The target was a bacterial tRNA-specific adenosine deaminase, an enzyme that converts adenosine to inosine in transfer RNA. The site lay along a strand near its C-terminus, with charged loops on either side and the N-terminal segment nearby.

Target sequence: MTAAVDTDQDAHWMRQAIAAARDAEARGEIPVGTCIVSGDTLLAVAGNRTRTDIDPTAHAEMVALREAAHKIGNYRLPHVVVYSTIEPCAMCAGGLVQARVRRLVYGAPDERAGAVESRFRICDTDFLNHRIIVTAGVLEEDCRKLMQQFFRERRGADERMKAEG

The starting binder was a nanobody: EVQLVESGGGLVQPGGSLRLSCAASGFTVSSYSFGWFRQAPGQEREFVAAIWKDDDRIDYSDSAEGRFTISRDNAKNTVYLQMNSLKPEDTGVYFCARFDNYVLNLKTSVWGQGTQVTVSS

In silico complex, binder last:
Amino acid sequence: MTAAVDTDQDAHWMRQAIAAARDAEARGEIPVGTCIVSGDTLLAVAGNRTRTDIDPTAHAEMVALREAAHKIGNYRLPHVVVYSTIEPCAMCAGGLVQARVRRLVYGAPDERAGAVESRFRICDTDFLNHRIIVTAGVLEEDCRKLMQQFFRERRGADERMKAEG
Amino acid sequence: EVQLVESGGGLVQPGGSLRLSCAASGFTVSSYSFGWFRQAPGQEREFVAAIWKDDDRIDYSDSAEGRFTISRDNAKNTVYLQMNSLKPEDTGVYFCARFDNYVLNLKTSVWGQGTQVTVSS
């Protein structure tokens, strides 16, 4: 049980990211969501848009970063916290570092492609001359279930097609 | 048995200082990352400070930077939080937590029981 280790503040914002993930799924996207906050102010919320925008870089984190930077009028975001439902991939982790993000909070690890803890340590490397404070596991089970259910439904559909074919 | 025990909390006047201790048993503090977190009554638990496993990196929350210092003493197997210039807003239960690597992973962390800090005028 991890209820005693989840913070209400981080969980509050992660729920916003989760809602964005569900909106993305309803539009045919992979259910990944991100929100970006400064203090108590929500700067951006986005889901995955790779299919919607026909843009292989339009992950939730990147869409939200661009929105937040535009709103602030600065490509550096040194006082923001980014909440993502899943551990960022290498592209997104690099984007967070380039934006000088102060803190990243993510829900579920991505054992296959996660670039913050699972496969790389992009947010904690001397080579990029910026480090991000990282918290993981906020509403992890809820975040994990989104991805698991999405891929389970796709696997079921594929097996029906094979059986018919 | 892996255990963390916080101590050093108490009642202090605004502007005062306290040193919190987090004594570890069942493992060596030099092999792990540590964080301090706090929770005020009726409020959310929040990050305060982290000292990373190689002891060459330290991070603070915006509210702690400049006033608090995290450190570890490998000989005493203890992590400290030196709190200076205390404000009523610093009142809360302070928790020490151990993390396996360079991410504060809440699911796999080990927590102490907490120590109360009260800053009142």

All structures and binding effects described here were computed, and none were measured. Residues are numbered sequentially along each chain, without an antibody numbering scheme.

In the starting model, the binder's CDR3 loop ran beside target residues V134 to A136, joined to them by backbone hydrogen bonds from L104 and L106. CDR2 and the framework met the target's R102, R131 and I133. Each variant was built on the best design so far, called the template, and compared with it.

With N105T in place, the binder was predicted to underperform the template. N105, in CDR3, had rested against the target's A136, whereas the threonine variant could not be placed reliably on the target. Threonine branches right next to the backbone, which may have been awkward where the two chains ran so close. The template kept N105.

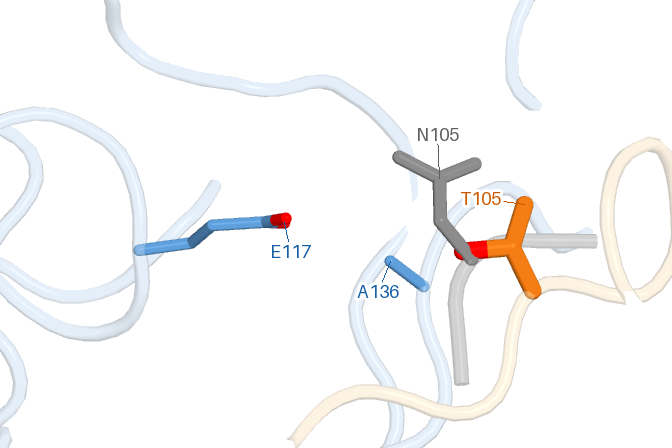
N105T near target E117 and A136, with the old side chain in gray, the new one in orange and target residues in blue. The close-ups each come from a single predicted structure, whose polar contacts are dashed; the text counts only contacts that most of the models share.

Next came N101H, which hurt predicted binding. The amide of N101, also in CDR3, had formed a hydrogen bond with the target's E117. With histidine there, no dependable binding geometry emerged. Histidine can donate a hydrogen bond too, but its ring is larger and holds the donor elsewhere, so it may have fitted E117 less well. The mutation was dropped.

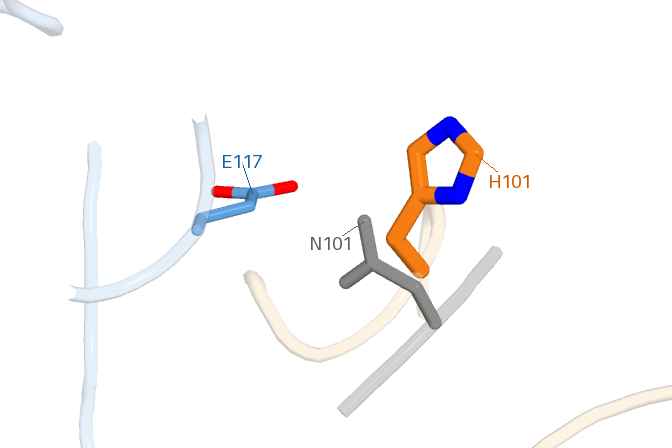
N101H overlaid on the template's pose, beside target E117.

In the computational screen, W52Q/K107N was predicted to strengthen binding greatly. Position 52, in CDR2, made no lasting target contact with either side chain. In CDR3, K107 had formed a salt bridge with the target's E140 but also lay near the positive R144. The neutral N107 hydrogen-bonded to E140 and to the backbone of G137, plausibly keeping a partner while shedding a repulsion.

The binder also shifted: Q43 gained a hydrogen bond to target Q9, E44 moved from target D8 to A11, and F47 reached target R103. Since the mutations arrived together, neither could take sole credit. Both went into the new template.

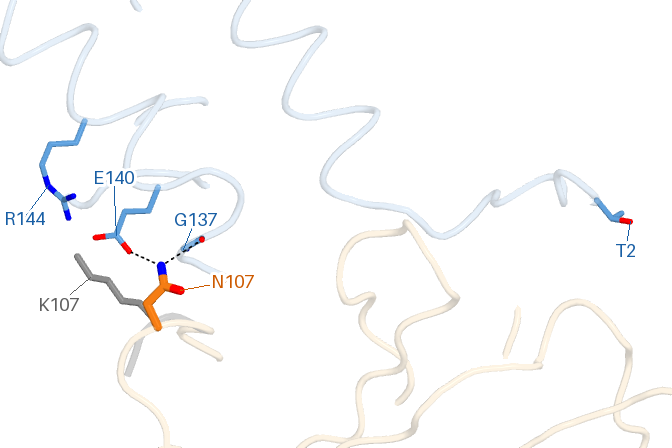
K107N with target T2, G137, E140 and R144.

By the model's reckoning, the D59N/Y102N variant was a far weaker binder than the template. D59, in CDR2, had touched the target's I133. Y102, in CDR3, had lain against target R121, C123, D124 and V134 while hydrogen-bonding to the backbone of V116. The variant had no convincing docked position. Asparagine was probably too short to replace the tyrosine, although the lost charge at 59 could also have mattered. Neither mutation was kept.

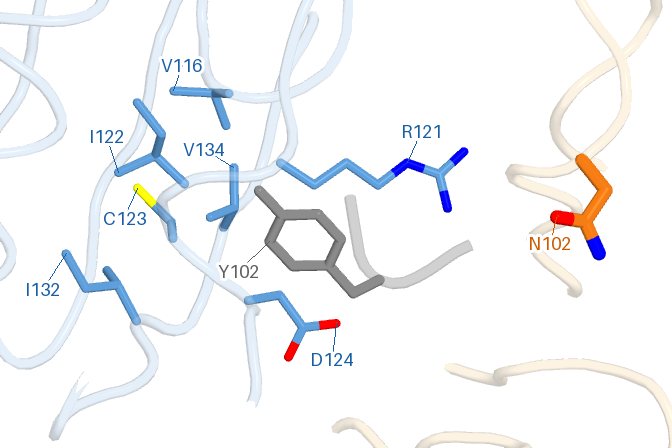
Y102N overlaid on the template's pose, among target residues including V116, R121, D124 and V134.

Predicted binding after D59S/N107E was sharply reduced. The mutations altered the binder's contacts with target I133 and with G137 and E140, and the resulting complex was too uncertain to interpret. Glutamate at 107 would have brought a negative charge up to E140, a likely source of repulsion, but its effect could not be separated from that of the serine. The template stood.

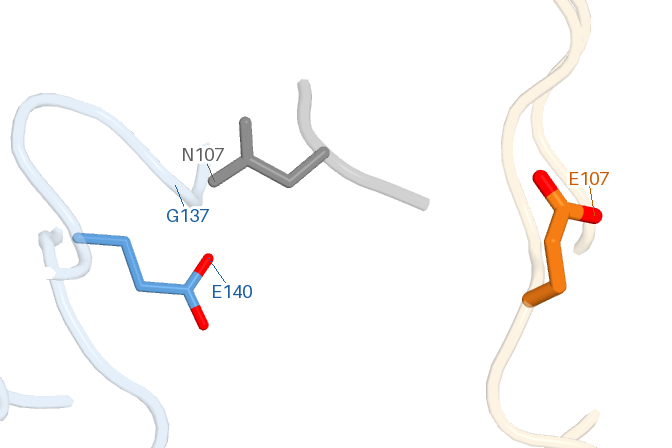
N107E overlaid on the template's pose, beside target G137 and E140.

The binder was then changed by D59I/Y102F, and a large predicted impairment followed. I59 still touched the target's I133. F102 kept target R121 and D124 but lost C123, V134 and the hydrogen bond to V116. The whole binder moved, bringing W111 onto target V5 while Q43, E44 and N101 let go of target Q9, A11 and R121, respectively. Making both side chains more hydrophobic thus brought no benefit in the model, and the pair was discarded.

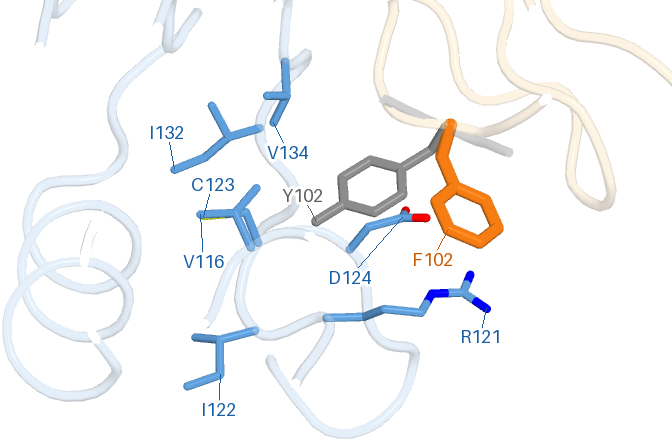
Y102F among target residues including V116, R121, C123 and D124.

Carrying V103Y, the binder fell far below the template in predicted binding. V103 had fitted against the target's E117 and V134, just ahead of the CDR3 backbone pairing. No trustworthy pose was found for the tyrosine variant. A space suited to valine probably could not take an aromatic ring without prying the backbones apart. Valine stayed.

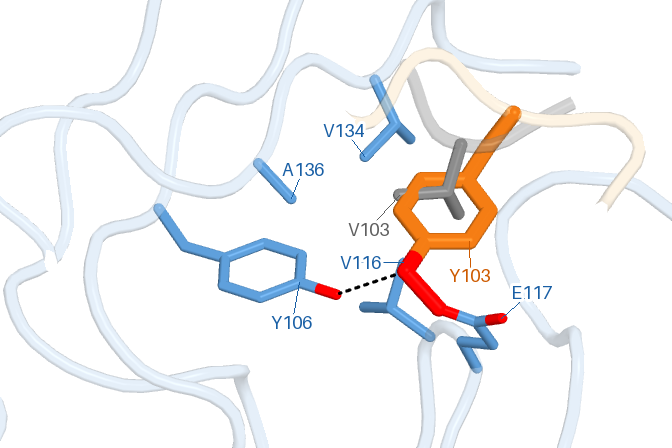
V103Y with target Y106, V116, E117, V134 and A136.

Consider L104K, which badly hurt binding in the model. The binder's L104 had made backbone hydrogen bonds with target V134 and A136 and had also leaned on V134. With lysine, the binder found no well-defined position. Lysine offers the same backbone groups, so the trouble presumably lay in bringing a flexible, charged side chain into a close, partly nonpolar contact. Leucine was retained.

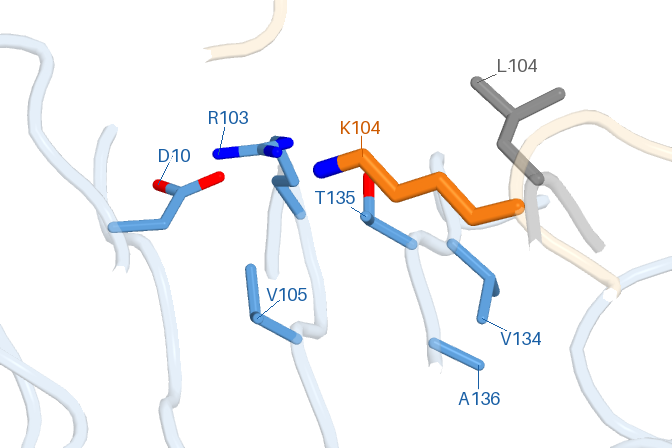
L104K overlaid on the template's pose, near target residues including R103, V134, T135 and A136.

The screen predicted that N105Y would weaken binding severely. The binder's small N105 had sat against target A136, and the tyrosine variant could not be docked with confidence. Together with the earlier threonine result, this suggested that the position had little tolerance for either early branching or extra bulk. The template was unchanged.

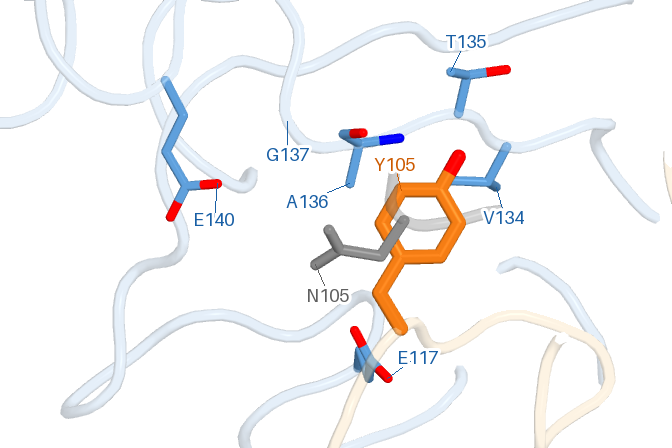
N105Y overlaid on the template's pose, near target E117, V134 to G137, and E140.

As modelled, the Y102F variant was a weaker binder than the template. The phenyl ring still touched target V116, R121, D124 and V134, but the hydrogen bond to the V116 backbone and the contact with C123 were gone. Because only a hydroxyl had been removed, the polar tip of tyrosine appeared to be useful. The loss was smaller than with D59I/Y102F, implying that D59I had added harm of its own in that pair. Y102F was not adopted.

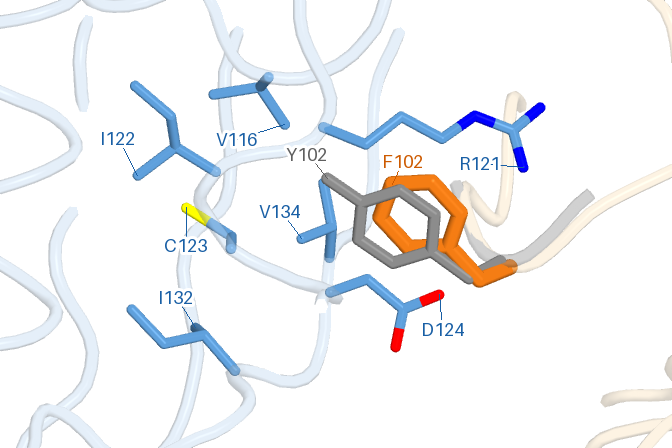
Y102F with target V116, R121 to D124, I132 and V134.

After N107D, computed binding dropped steeply. The binder's N107 had hydrogen-bonded to target G137 and E140, and the aspartate variant gave no reliable complex. Aspartate is almost the same size and shape as asparagine, but its side chain is negative and cannot donate a hydrogen bond. This pointed to a chemical mismatch with E140, in agreement with the earlier variant that contained N107E. Asparagine remained.

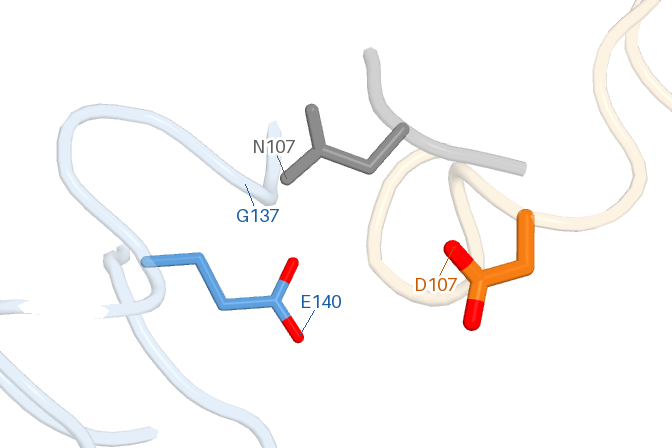
N107D overlaid on the template's pose, beside target G137 and E140.

The mutation L104T was introduced, and the predicted consequence was a major loss of binding. Where L104 had paired with the target backbone at V134 and A136, the model no longer settled on an arrangement. Threonine is uncharged, so the charge of lysine could not be the whole explanation at this position. The size, shape or nonpolar character of leucine seemed to matter, and the template kept it.

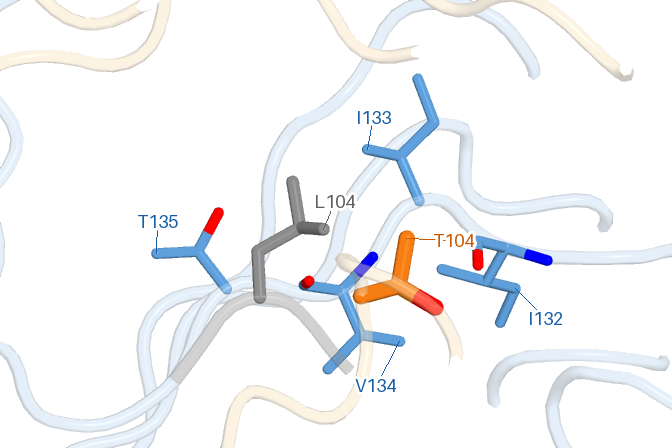
L104T overlaid on the template's pose, along target I132 to T135.

With Y102R in place, the binder was predicted to outperform the template. The arginine traded the tyrosine's broad packing and hydrogen bond for a salt bridge with the target's D124, which apparently outweighed the nearness of the target's positive R131. Like tyrosine, and unlike phenylalanine or asparagine, it combined long reach with a polar end.

The pose shifted as well. The binder's E44 moved from target A11 to T7 and D8, and R45 formed a backbone hydrogen bond with target Q9. Meanwhile Q43 lost its bond to Q9, and F47 left target I133. This variant became the template.

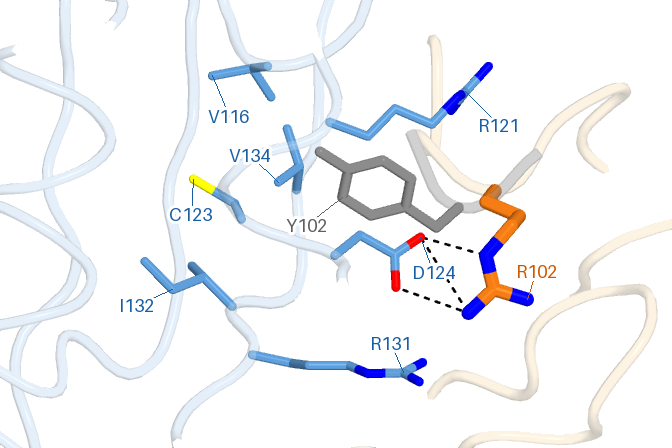
Y102R among target residues including R121, D124 and R131.

Now take R57F, which greatly helped predicted binding. R57, in CDR2, had lain against the target's R131 and hydrogen-bonded to its backbone, at the price of holding two positive charges together. F57 contacted both R131 and I133. An aromatic ring can lie along an arginine without repulsion and also cover a nonpolar side chain, which probably explained the gain. Nearby, the binder's F47 regained target I133, Q52 joined it there, and E65 settled against target R102. The mutation was carried forward.

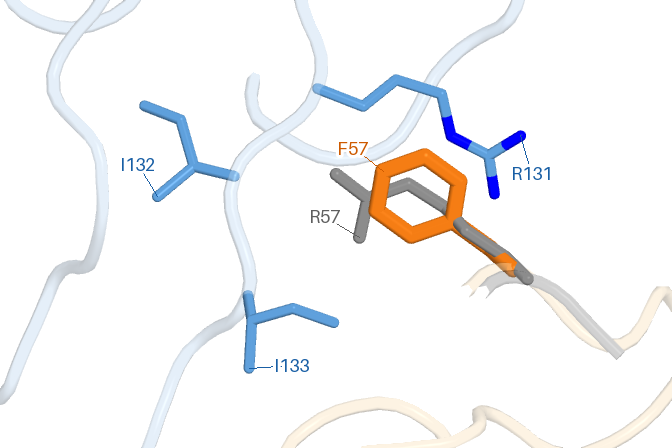
R57F with target R131, I132 and I133.

In the screen, L104I was predicted to weaken binding greatly. The template's L104 made backbone hydrogen bonds to target V134 and A136, and even its isomer left the binder without a credible pose. Those contacts alone did not explain such sensitivity. With lysine, threonine and isoleucine all disfavored, the likeliest reading was that leucine's particular shape supported the loop. The template stayed as it was.

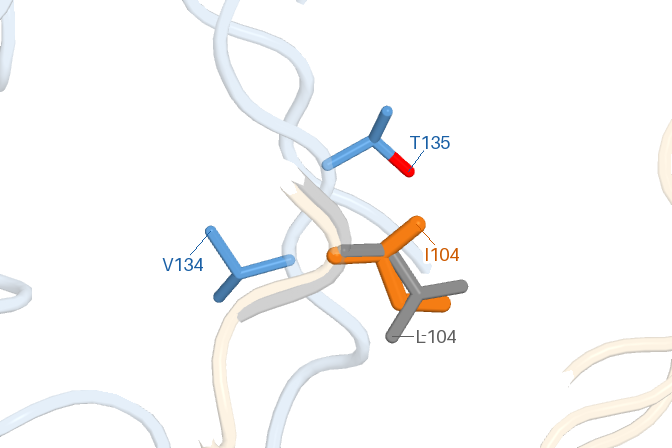
L104I beside target V134 and T135.

The model rated the N101G/N105Y variant a much weaker binder than the template. By this stage the binder's N101 only grazed target E117, while N105 still rested on A136. The variant's placement was unresolved. N105Y had already been very damaging alone in an earlier template and may have sufficed here, so little could be concluded about the glycine. Both were left out.

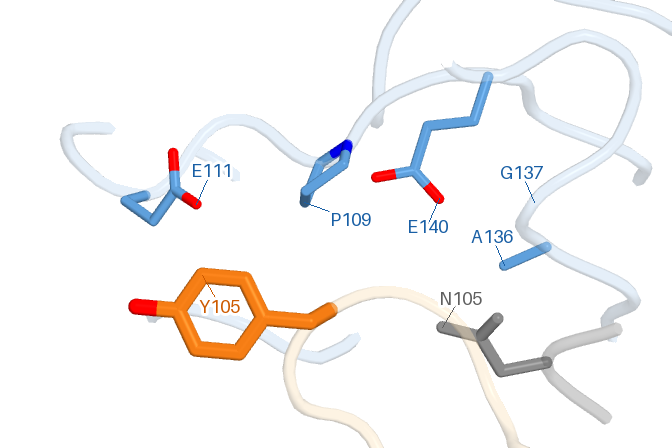
N105Y overlaid on the template's pose, near target P109, E111, A136, G137 and E140.

Expected binding after F57M/R102G was much reduced. M57 only brushed the target's R102 and R131, without the ring's packing on I133. The binder's G102, having no side chain, lost the salt bridge and made only glancing contact with target D124 and V134. The binder shifted, so that E44 left target T7, D8 and H12. New contacts from F37, D59 and D62 to target T135, R102 and G39, respectively, evidently did not compensate. The blame could not be divided between the mutations, and neither was kept.

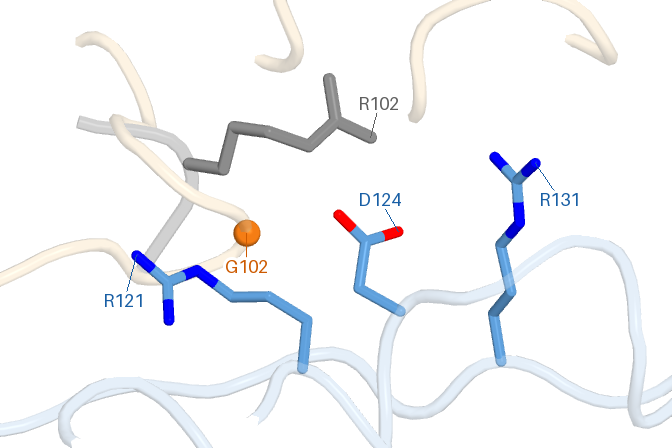
R102G of the binder with target R121, D124 and R131.

The binder was changed by S109I, and predicted binding was strongly impaired. S109, in CDR3, had made no persistent contact with the target, yet the isoleucine variant could not be positioned with any certainty. The contacts did not account for this, though an effect on the loop's own conformation was possible. Serine was kept.

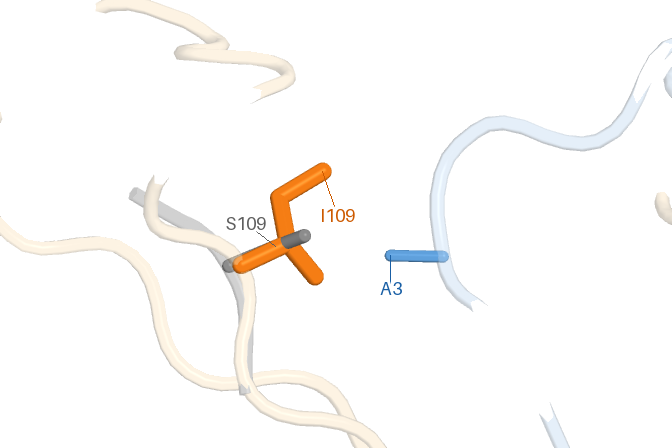
S109I overlaid on the template's pose, with target A3.

The best design overall carried W52Q/R57F/Y102R/K107N. It had a confidently modelled interface and was predicted to bind far better than the starting nanobody.

Final sequence: EVQLVESGGGLVQPGGSLRLSCAASGFTVSSYSFGWFRQAPGQEREFVAAIQKDDDFIDYSDSAEGRFTISRDNAKNTVYLQMNSLKPEDTGVYFCARFDNRVLNLNTSVWGQGTQVTVSS

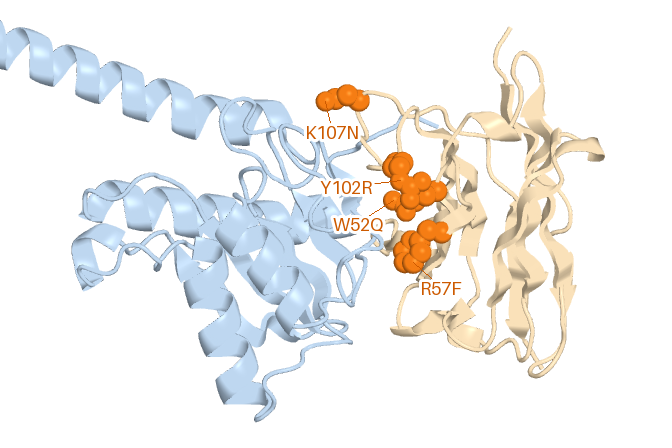
The whole final complex, with the target in pale blue, the binder in pale orange and the side chains that differ from the start as orange spheres.

Taken together, the predictions favored a binder whose CDR3 paired its backbone with target V134 to A136 through L104 and L106. This stretch preferred a compact valine at 103, leucine specifically at 104, and asparagine at 101 and 105. Binder position 102 did best with a long, polar-tipped side chain, above all an arginine reaching target D124. Position 107 was best served by a neutral hydrogen-bond donor facing target E140, although that asparagine's advantage over lysine was seen only alongside W52Q.

Outside CDR3, the predictions favored an aromatic ring at 57 over target R131 and I133, with the binder's F47, A50, Q52 and D59 also gathered around I133. In the final model, the acidic D59, D62 and E65 formed salt bridges with target R102, and framework residues 44 to 46 held the target's N-terminal segment, though most of these positions were never varied. The changes to avoid, by these predictions, were bulky rings at 103 or 105, branching next to the backbone at 104, 105 or 109, a negative charge beside target E140, and a positive charge at 57 pressed against target R131.